A binder for this site has to cover a largely helical surface where nonpolar side chains lie among charged ones. Burying the nonpolar patches is useful, but any charge buried with them needs a polar partner to replace the water it loses. The target is the alpha-D-phosphohexomutase C-terminal domain-containing protein of Haloplanus rallus, and the binder is a nanobody. All structures and outcomes here were computed, with nothing measured in the lab.

Target sequence: MWPAETLCPDGPLAACKLAELVATNGPLADLVAEIPTYPIRRQNIEVAAPEKATLIDRVASLVTERYDASSITTLDGVRIETETGWMLIRASGTQPLVRLTAEARTDDDVERLLAEAENLVATARSEE

Starting nanobody: EVQLVESGGGLVQPGGSLRLSCTASGMSINYYLVGWYRQAPGNQRELAATIGSTGRTKYADSVKGRFTISRDKNTVYLQMNSLKPEDTAVYYCHLYRLSVYHGDEDYWGQGTQVTVSS

Here is the predicted structure of the unmutated complex.
């Protein structure tokens, strides 16, 4: 049973918590196997370097029309959280491309999220 | 500095119509989510309608079917039909643009009074 008052580990407390998990659950390999893996896919779209930032900001504008503000994060590109998973549209730092990333619980949901991300980029590129 | 100029407010009988307009000076409103908000005395400011850069619109339930938001070049309009006394408020034009690489842009007009009374 974990202490009710600590979910913010400092160094000694974090080490104690990890040791407790090993003692009660067996080898670390078994604990890692219990972590679920979700399908995640990435796709690149070629975008000239000087146009990347404008494109990303146009995508940001489009998502404010389509999604609630609470679903949108802009710390590293545009990230949209949905009921089925999330998608991220961001500019590559060094390459002339924009990256699309989607993760969901099922492959079908990942494909839907990627298609939505592609649509957002395509719409942003077609606007004057 | 961006300035928003609202016009078209006034006094109207119940069942009447008004058309509000909002023009941004010194800038293009492309890529902005444009909205009309309203604030009655003693209430918080609330959304009435928005229109995005692609023409996508949203309406508060209280105005659906009676209000129509539209945009033409650098001017945004709010056509208000079948006006009711509860539509009485100061109406504000609002421009919003989410930005990844610059700070978000958030601009408000000074407001125009709409009064619906017998």
């Amino acid at each position: 049973m974990w202490p009710a008052e600590t979910l913010c580990p400092d160094g000694p407390l974090a080490a104690c918590k990890l040791a407790e998990l090993v003692a009660t659950n067996g080898p670390l390999a078994d604990l890692v196997a219990e972590i679920p893996t979700y399908p995640i896919r990435r796709q690149n779209i070629e975008v000239a370097a000087p146009e990347k930032a404008t494109l990303i900001d146009r995508v940001a504008s489009l998502v404010t029309e389509r999604y609630d503000a609470s679903s949108i994060t802009t710390l590293d590109g545009v990230r949209i959280e949905t009921e089925t998973g999330w998608m991220l549209i961001r500019a590559s730092g060094t390459q002339p491309l924009v990256r699309l990333t989607a993760e969901a619980r099922t492959d079908d949901d990942v494909e839907r999220l990627l298609a939505e991300a592609e649509n957002l980029v395509a719409t942003a590129r077609s606007e004057e | 500095e961006v300035q928003l100029v609202e016009s078209g407010g006034g006094l109207v009988q119940p069942g009447g119509s008004l058309r509000l307009s909002c023009t941004a000076s010194g800038m293009s409103i492309n890529y902005y989510l444009v909205g009309w908000y309203r604030q009655a005395p003693g209430n918080q400011r609330e959304l009435a309608a928005t229109i995005g850069s692609t023409g996508r619109t949203k309406y508060a339930d209280s105005v659906k079917g009676r209000f129509t938001i539209s945009r033409d070049k650098n001017t945004v309009y709010l056509q208000m039909n079948s006006l009711k006394p509860e539509d009485t408020a100061v109406y504000y034009c609002h421009l919003y643009r989410l930005s990844v690489y610059h700070g978000d842009e958030d601009y408000w007009g000074q407001g125009t009074q709409v009064t619906v009374s017998s």

Numbering is sequential along each chain and follows no antibody scheme. In the starting model, the binder's CDR1 met target Arg58 and Ser61, and CDR2 met target Glu65. CDR3 lay across target Ala53, Ile56, Asp57, Ala60, Thr64, Ile72, Thr74 and Gly77. Each variant was made from, and compared with, the best design so far, called the incumbent. Edited residues are always the binder's.

## Variant 1: Asn30→Asp

Asn30→Asp in CDR1 was predicted to be neutral, and the starting design remained the incumbent. Neither the amide nor the carboxylate held a steady contact with the target. Elsewhere, binder Ser53 lost its side-chain hydrogen bond to target Glu65 at no apparent cost.

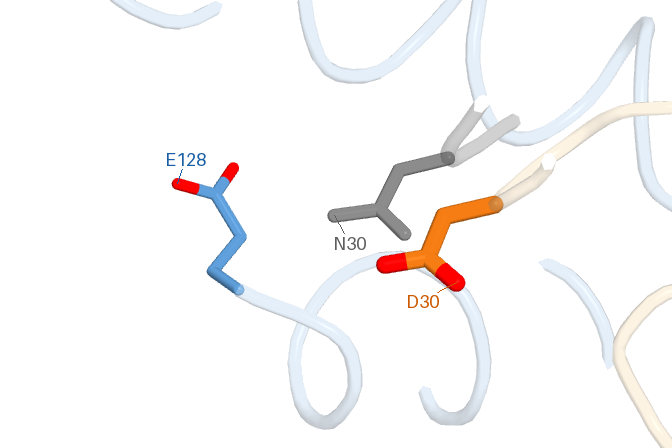
Asn30→Asp is shown near target Glu128, with the old side chain gray, the new one orange and target residues blue, as in all close-ups. Throughout, dashed lines are the polar contacts of just the one model drawn; the text counts only contacts that most of the models share.

## Variant 2: Tyr96→Phe and Ser99→Val

The CDR3 pair Tyr96→Phe and Ser99→Val was strongly disfavored by the calculation. Tyr96 had only grazed target Thr64, whereas Ser99 had hydrogen-bonded to target Asp57. The variant could not be placed reliably on the target. Valine has no hydroxyl to offer a carboxylate, a plausible cause, but the two edits were not separated.

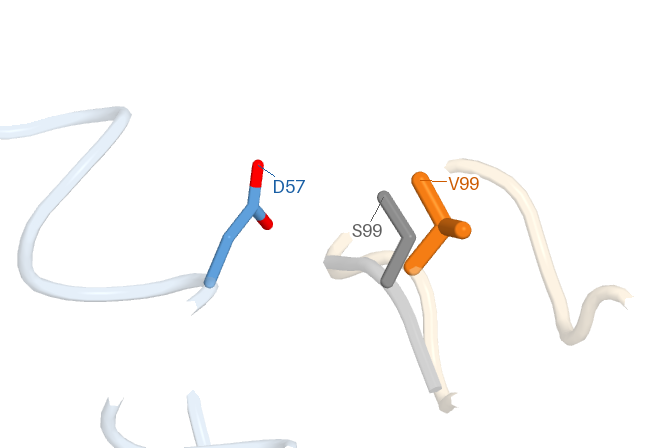
Ser99→Val is shown with target Asp57.

## Variant 3: Tyr101→His

With Tyr101→His, computed binding went down sharply. The tyrosine, in CDR3, had packed against target Ala53 and Ile56, and its replacement left the complex uncertain. The smaller, more polar imidazole probably covered this nonpolar stretch of helix less well.

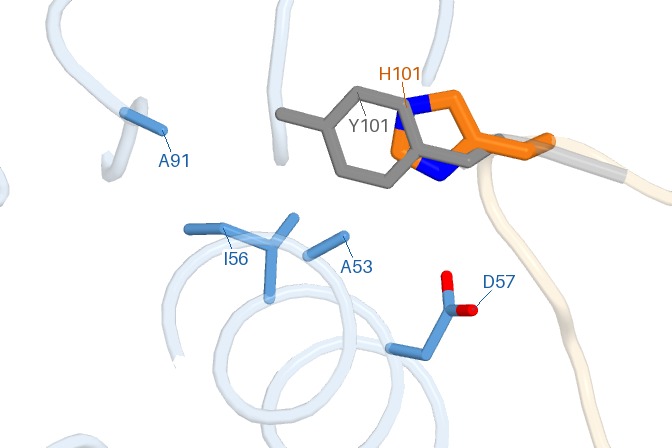
Tyr101→His is shown with target Ala53, Ile56, Asp57 and Ala91.

## Variant 4: Val100→Leu

Val100→Leu was far inferior by the score. The CDR3 valine had nestled against target Ile56, Thr74 and Gly77 while its backbone hydrogen-bonded to target Asp57. No dependable complex emerged with leucine. Both residues are hydrophobic, so shape was the likely problem: leucine reaches farther and branches one carbon later.

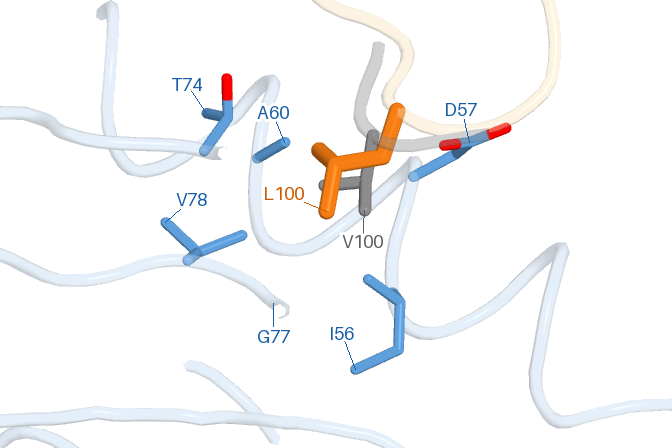
Val100→Leu is shown with target Ile56, Asp57, Ala60, Thr74, Gly77 and Val78.

## Variant 5: Thr54→Ser

The calculation disfavored Thr54→Ser in CDR2. Serine kept both the backbone and side-chain hydrogen bonds to target Glu65, so the contacts did not explain the decline. Threonine's methyl group may have added packing or helped orient the hydroxyl.

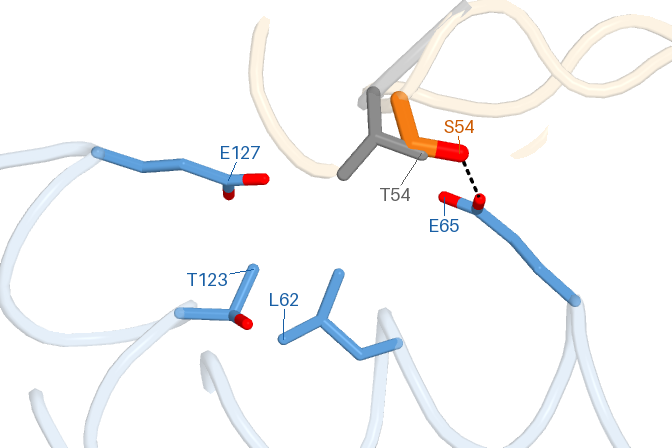
Thr54→Ser is shown with target Leu62, Glu65, Thr123 and Glu127.

## Variant 6: Tyr31→Arg and Tyr96→Asp

Together, Tyr31→Arg and Tyr96→Asp were predicted to be highly deleterious. Tyr31 in CDR1 had packed against and hydrogen-bonded to target Arg58, with a backbone bond to target Ser61. The variant's placement was unreliable. An arginine could have repelled target Arg58, and an aspartate beside target Thr64 could have been costly to desolvate. Either or both may have been responsible.

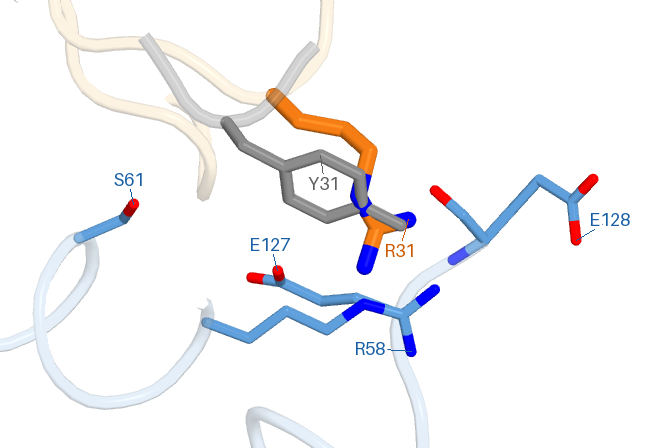
Tyr31→Arg is shown with target Arg58, Ser61, Glu127 and Glu128, with the variant laid onto the incumbent's pose.

## Variant 7: Tyr31→Trp and Ser99→Pro

Computed binding fell steeply with Tyr31→Trp and Ser99→Pro. Both hydroxyls were removed, one having served target Arg58 and the other target Asp57, and no clear binding mode remained. Tryptophan adds bulk, and proline restricts the backbone and removes its NH donor. The individual costs could not be told apart.

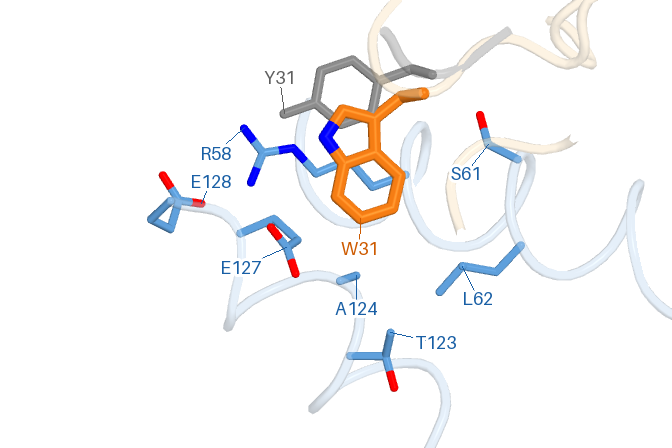
Tyr31→Trp is shown with target Arg58, Ser61, Leu62, Thr123, Ala124, Glu127 and Glu128.

## Variant 8: Tyr96→Leu

Tyr96→Leu was far superior by the score and became the incumbent. Like tyrosine, leucine only brushed target Thr64, and binder Ser53 again lost its side-chain bond to target Glu65, so the contacts offered little explanation. A smaller aliphatic residue may have let CDR3 settle better. In the new model, binder Tyr101 also packed on target Asp57 and bonded to it through the backbone.

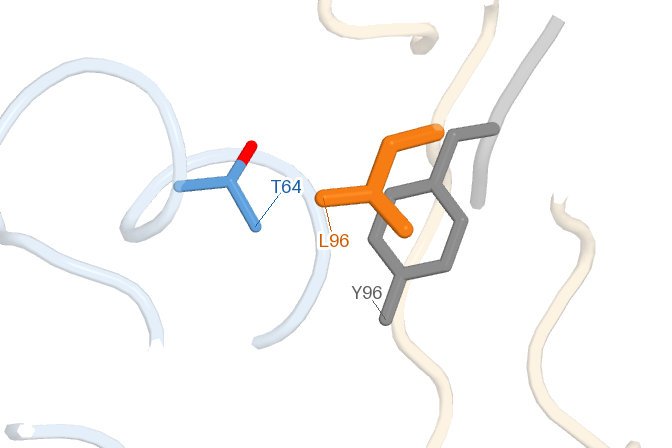
Tyr96→Leu is shown with target Thr64.

## Variant 9: Tyr101→Trp

Tyr101→Trp sent computed binding far down. Tyrosine had fitted against target Ala53, Ile56 and Asp57, while tryptophan gave no trustworthy complex. Since the smaller histidine had also fared badly, this position seemed to need tyrosine's particular shape or hydroxyl as well as an aromatic ring.

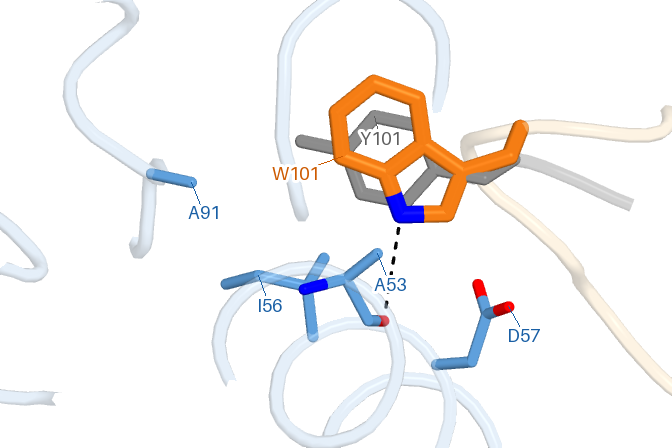
Tyr101→Trp is shown with target Ala53, Ile56, Asp57 and Ala91.

## Variant 10: Leu98→Tyr and Asp104→Asn

The calculation favored Leu98→Tyr with Asp104→Asn, and both CDR3 edits were carried into the new incumbent. Tyr98 kept leucine's packing on target Ala60, Thr64, Ile72 and Thr74, and added a main-chain hydrogen bond with the backbone of target Ser61. Residue 104 skimmed target Thr74 before and after. The ring may have seated the loop better, or removing a negative charge may have helped against an acidic target. Neither edit was tested alone.

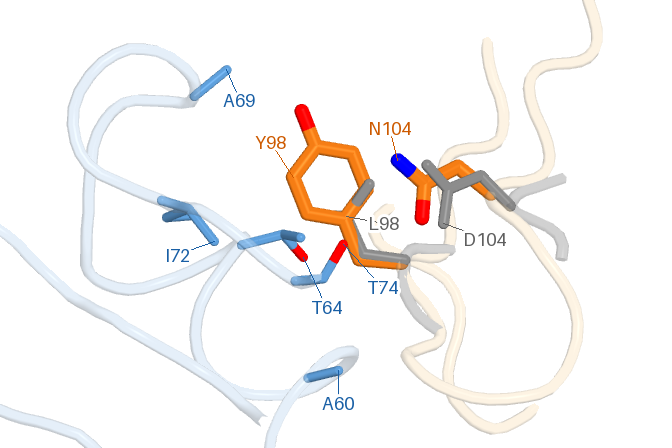
Leu98→Tyr and Asp104→Asn are shown with target Ala60, Thr64, Ala69, Ile72 and Thr74.

## Variant 11: Ser53→Thr and Tyr101→Arg

Ser53→Thr combined with Tyr101→Arg was markedly inferior by the score. Binder Ser53 had made a backbone bond to target Glu65, which threonine could in principle retain, but the complex was too uncertain to tell. Arginine put a flexible, charged chain where a ring had covered target Ala53 and Ile56. Earlier results made that edit the likelier cause, without clearing the threonine.

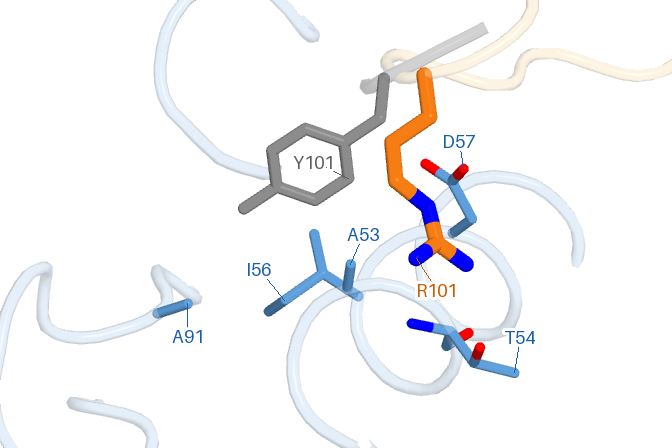
Tyr101→Arg is shown with target Ala53, Thr54, Ile56, Asp57 and Ala91, overlaid on the incumbent's pose.

## Variant 12: Arg56→Tyr and Tyr98→Leu

Arg56→Tyr with Tyr98→Leu was predicted to be severely deleterious. Binder Arg56 in CDR2 had sat close to target Arg66, so removing its charge might have relieved repulsion, yet no reliable complex formed. Reverting residue 98 gave up the ring lying on target Ala60, Thor64's neighbor on the same helix. Leucine had been accommodated there earlier, which cast suspicion on Tyr56, though neither edit was isolated.

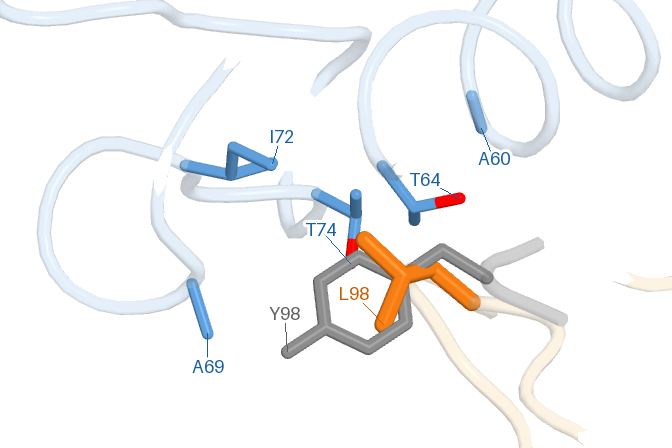
Tyr98→Leu is shown with target Ala60, Thr64, Ala69, Ile72 and Thr74, superposed on the incumbent's pose.

## Variant 13: Lys58→Phe

The calculation heavily disfavored Lys58→Phe in CDR2. The binder's lysine had no persistent target contact, yet the variant lacked a credible placement. Lost positive charge or a disturbed CDR2 might have contributed, but the contacts gave no answer.

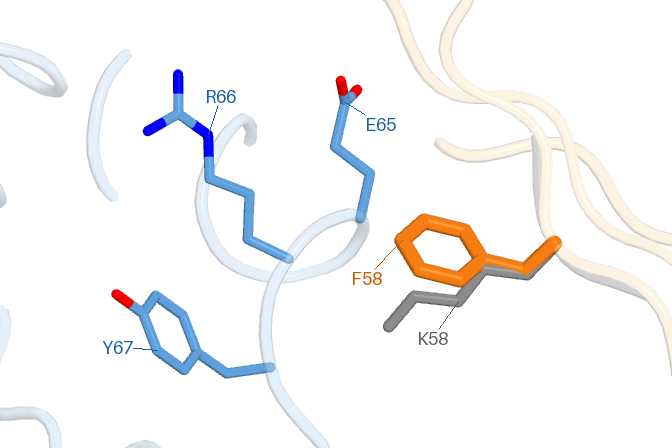
Lys58→Phe is shown with target Glu65, Arg66 and Tyr67, laid onto the incumbent's pose.

## Variant 14: Tyr98→Trp

Computed binding dropped a long way with Tyr98→Trp. Tyrosine had spanned target Ala60, Thr64, Ile72 and Thr74 and bonded backbone to backbone with target Ser61. Tryptophan left the binding mode unresolved. This patch had accepted both leucine and tyrosine, so the fused rings were probably too wide.

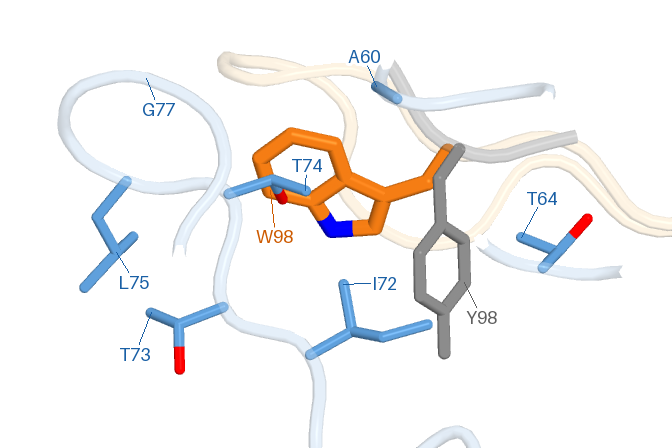
Tyr98→Trp is shown with target Ala60, Thr64, Ile72, Thr73, Thr74, Leu75 and Gly77, overlaid on the incumbent's pose.

## Variant 15: Leu33→Pro and Tyr101→Asp

Leu33→Pro plus Tyr101→Asp scored as far inferior. Leu33 in CDR1 had packed against target Thr64 and Glu65, and Tyr101 against target Ala53, Ile56 and Asp57. The variant had no dependable placement. Proline could have distorted the binder's backbone, while aspartate removed the ring and risked repelling target Asp57. Either could have sufficed.

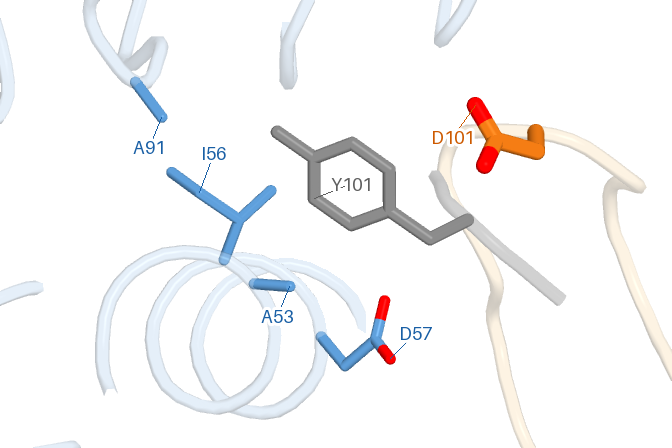
Tyr101→Asp is shown with target Ala53, Ile56, Asp57 and Ala91.

## Variant 16: Gly52→Leu

Gly52→Leu in CDR2 was predicted to be very deleterious. Glycine had made only glancing contact with target Glu65, and leucine gave no convincing complex. A bulky side chain may have crowded that glutamate or altered the loop presenting binder Ser53 and Thr54 to it.

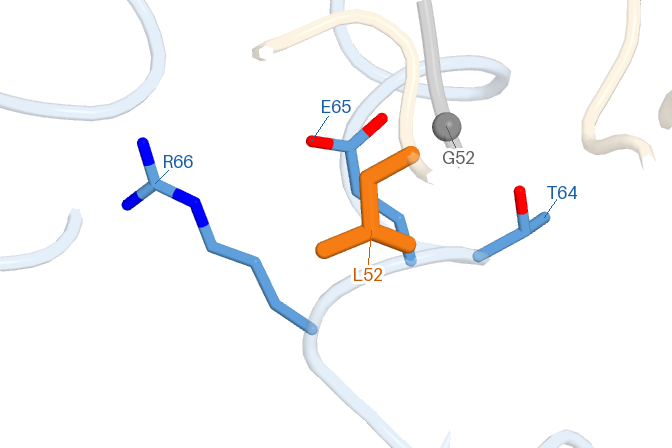
Gly52→Leu is shown with target Thr64, Glu65 and Arg66, superposed on the incumbent's pose.

## Variant 17: Tyr32→Leu

Tyr32→Leu in CDR1 was strongly disfavored by the calculation. The tyrosine had no lasting target contact, so nothing at the interface explained why the complex became uncertain. Its ring may have supported the binder's own loops.

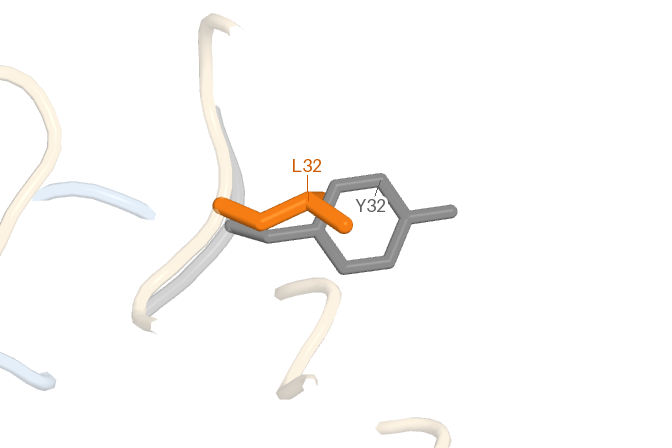
Tyr32→Leu is shown laid onto the incumbent's pose, with no target residue close enough to draw.

## The resulting design

The best design was variant 10, carrying Tyr96→Leu, Leu98→Tyr and Asp104→Asn. It was far superior to the start by the score, and its interface was predicted with confidence.

Final nanobody: EVQLVESGGGLVQPGGSLRLSCTASGMSINYYLVGWYRQAPGNQRELAATIGSTGRTKYADSVKGRFTISRDKNTVYLQMNSLKPEDTAVYYCHLLRYSVYHGNEDYWGQGTQVTVSS

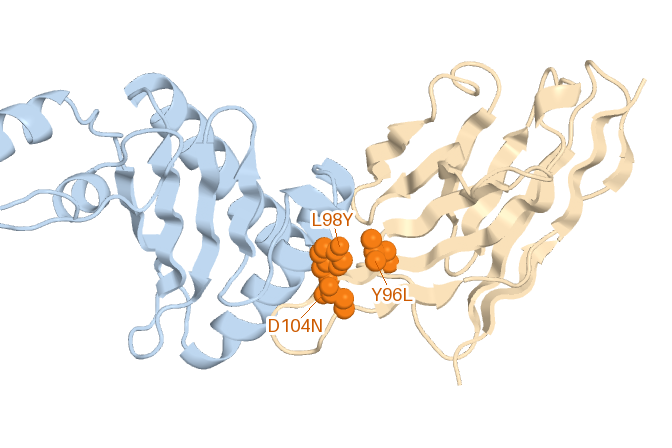
The whole final complex is shown with the target pale blue, the binder pale orange and the side chains that differ from the start as orange spheres.

## What this target wants

The predictions favored a closely fitted CDR3 covering the target's nonpolar surface. Binder position 96 did best with leucine, which packed on target Thr64 in the final model. Position 98 suited tyrosine, introduced together with Asn104, over target Ala60, Thr64, Ile72 and Thr74. Position 100 preferred compact valine against target Ile56, Thr74 and Gly77, and position 101 preferred tyrosine against target Ala53 and Ile56.

Two target carboxylates served as polar anchors. Asp57 bonded to binder Ser99 and His102 and to the backbone of Val100 and Tyr101. Glu65 bonded to the backbone of binder Ser53 and to binder Thr54, where threonine was favored over serine. In CDR1, Leu33 packed on target Thr64 and Glu65. Binder Tyr31 kept its backbone bond to target Ser61, but its ring ended up against target Glu127 in place of Arg58, making its exact role less certain.

The predictions argued against extra bulk at binder positions 52, 98, 100 and 101, and against every replacement tried for Tyr101. Binder Tyr32 and Lys58 were also best retained despite their lack of steady target contacts. Evidence for keeping binder Tyr31, Leu33, Ser53, Arg56 and Ser99 was weaker, since each was edited only alongside another residue.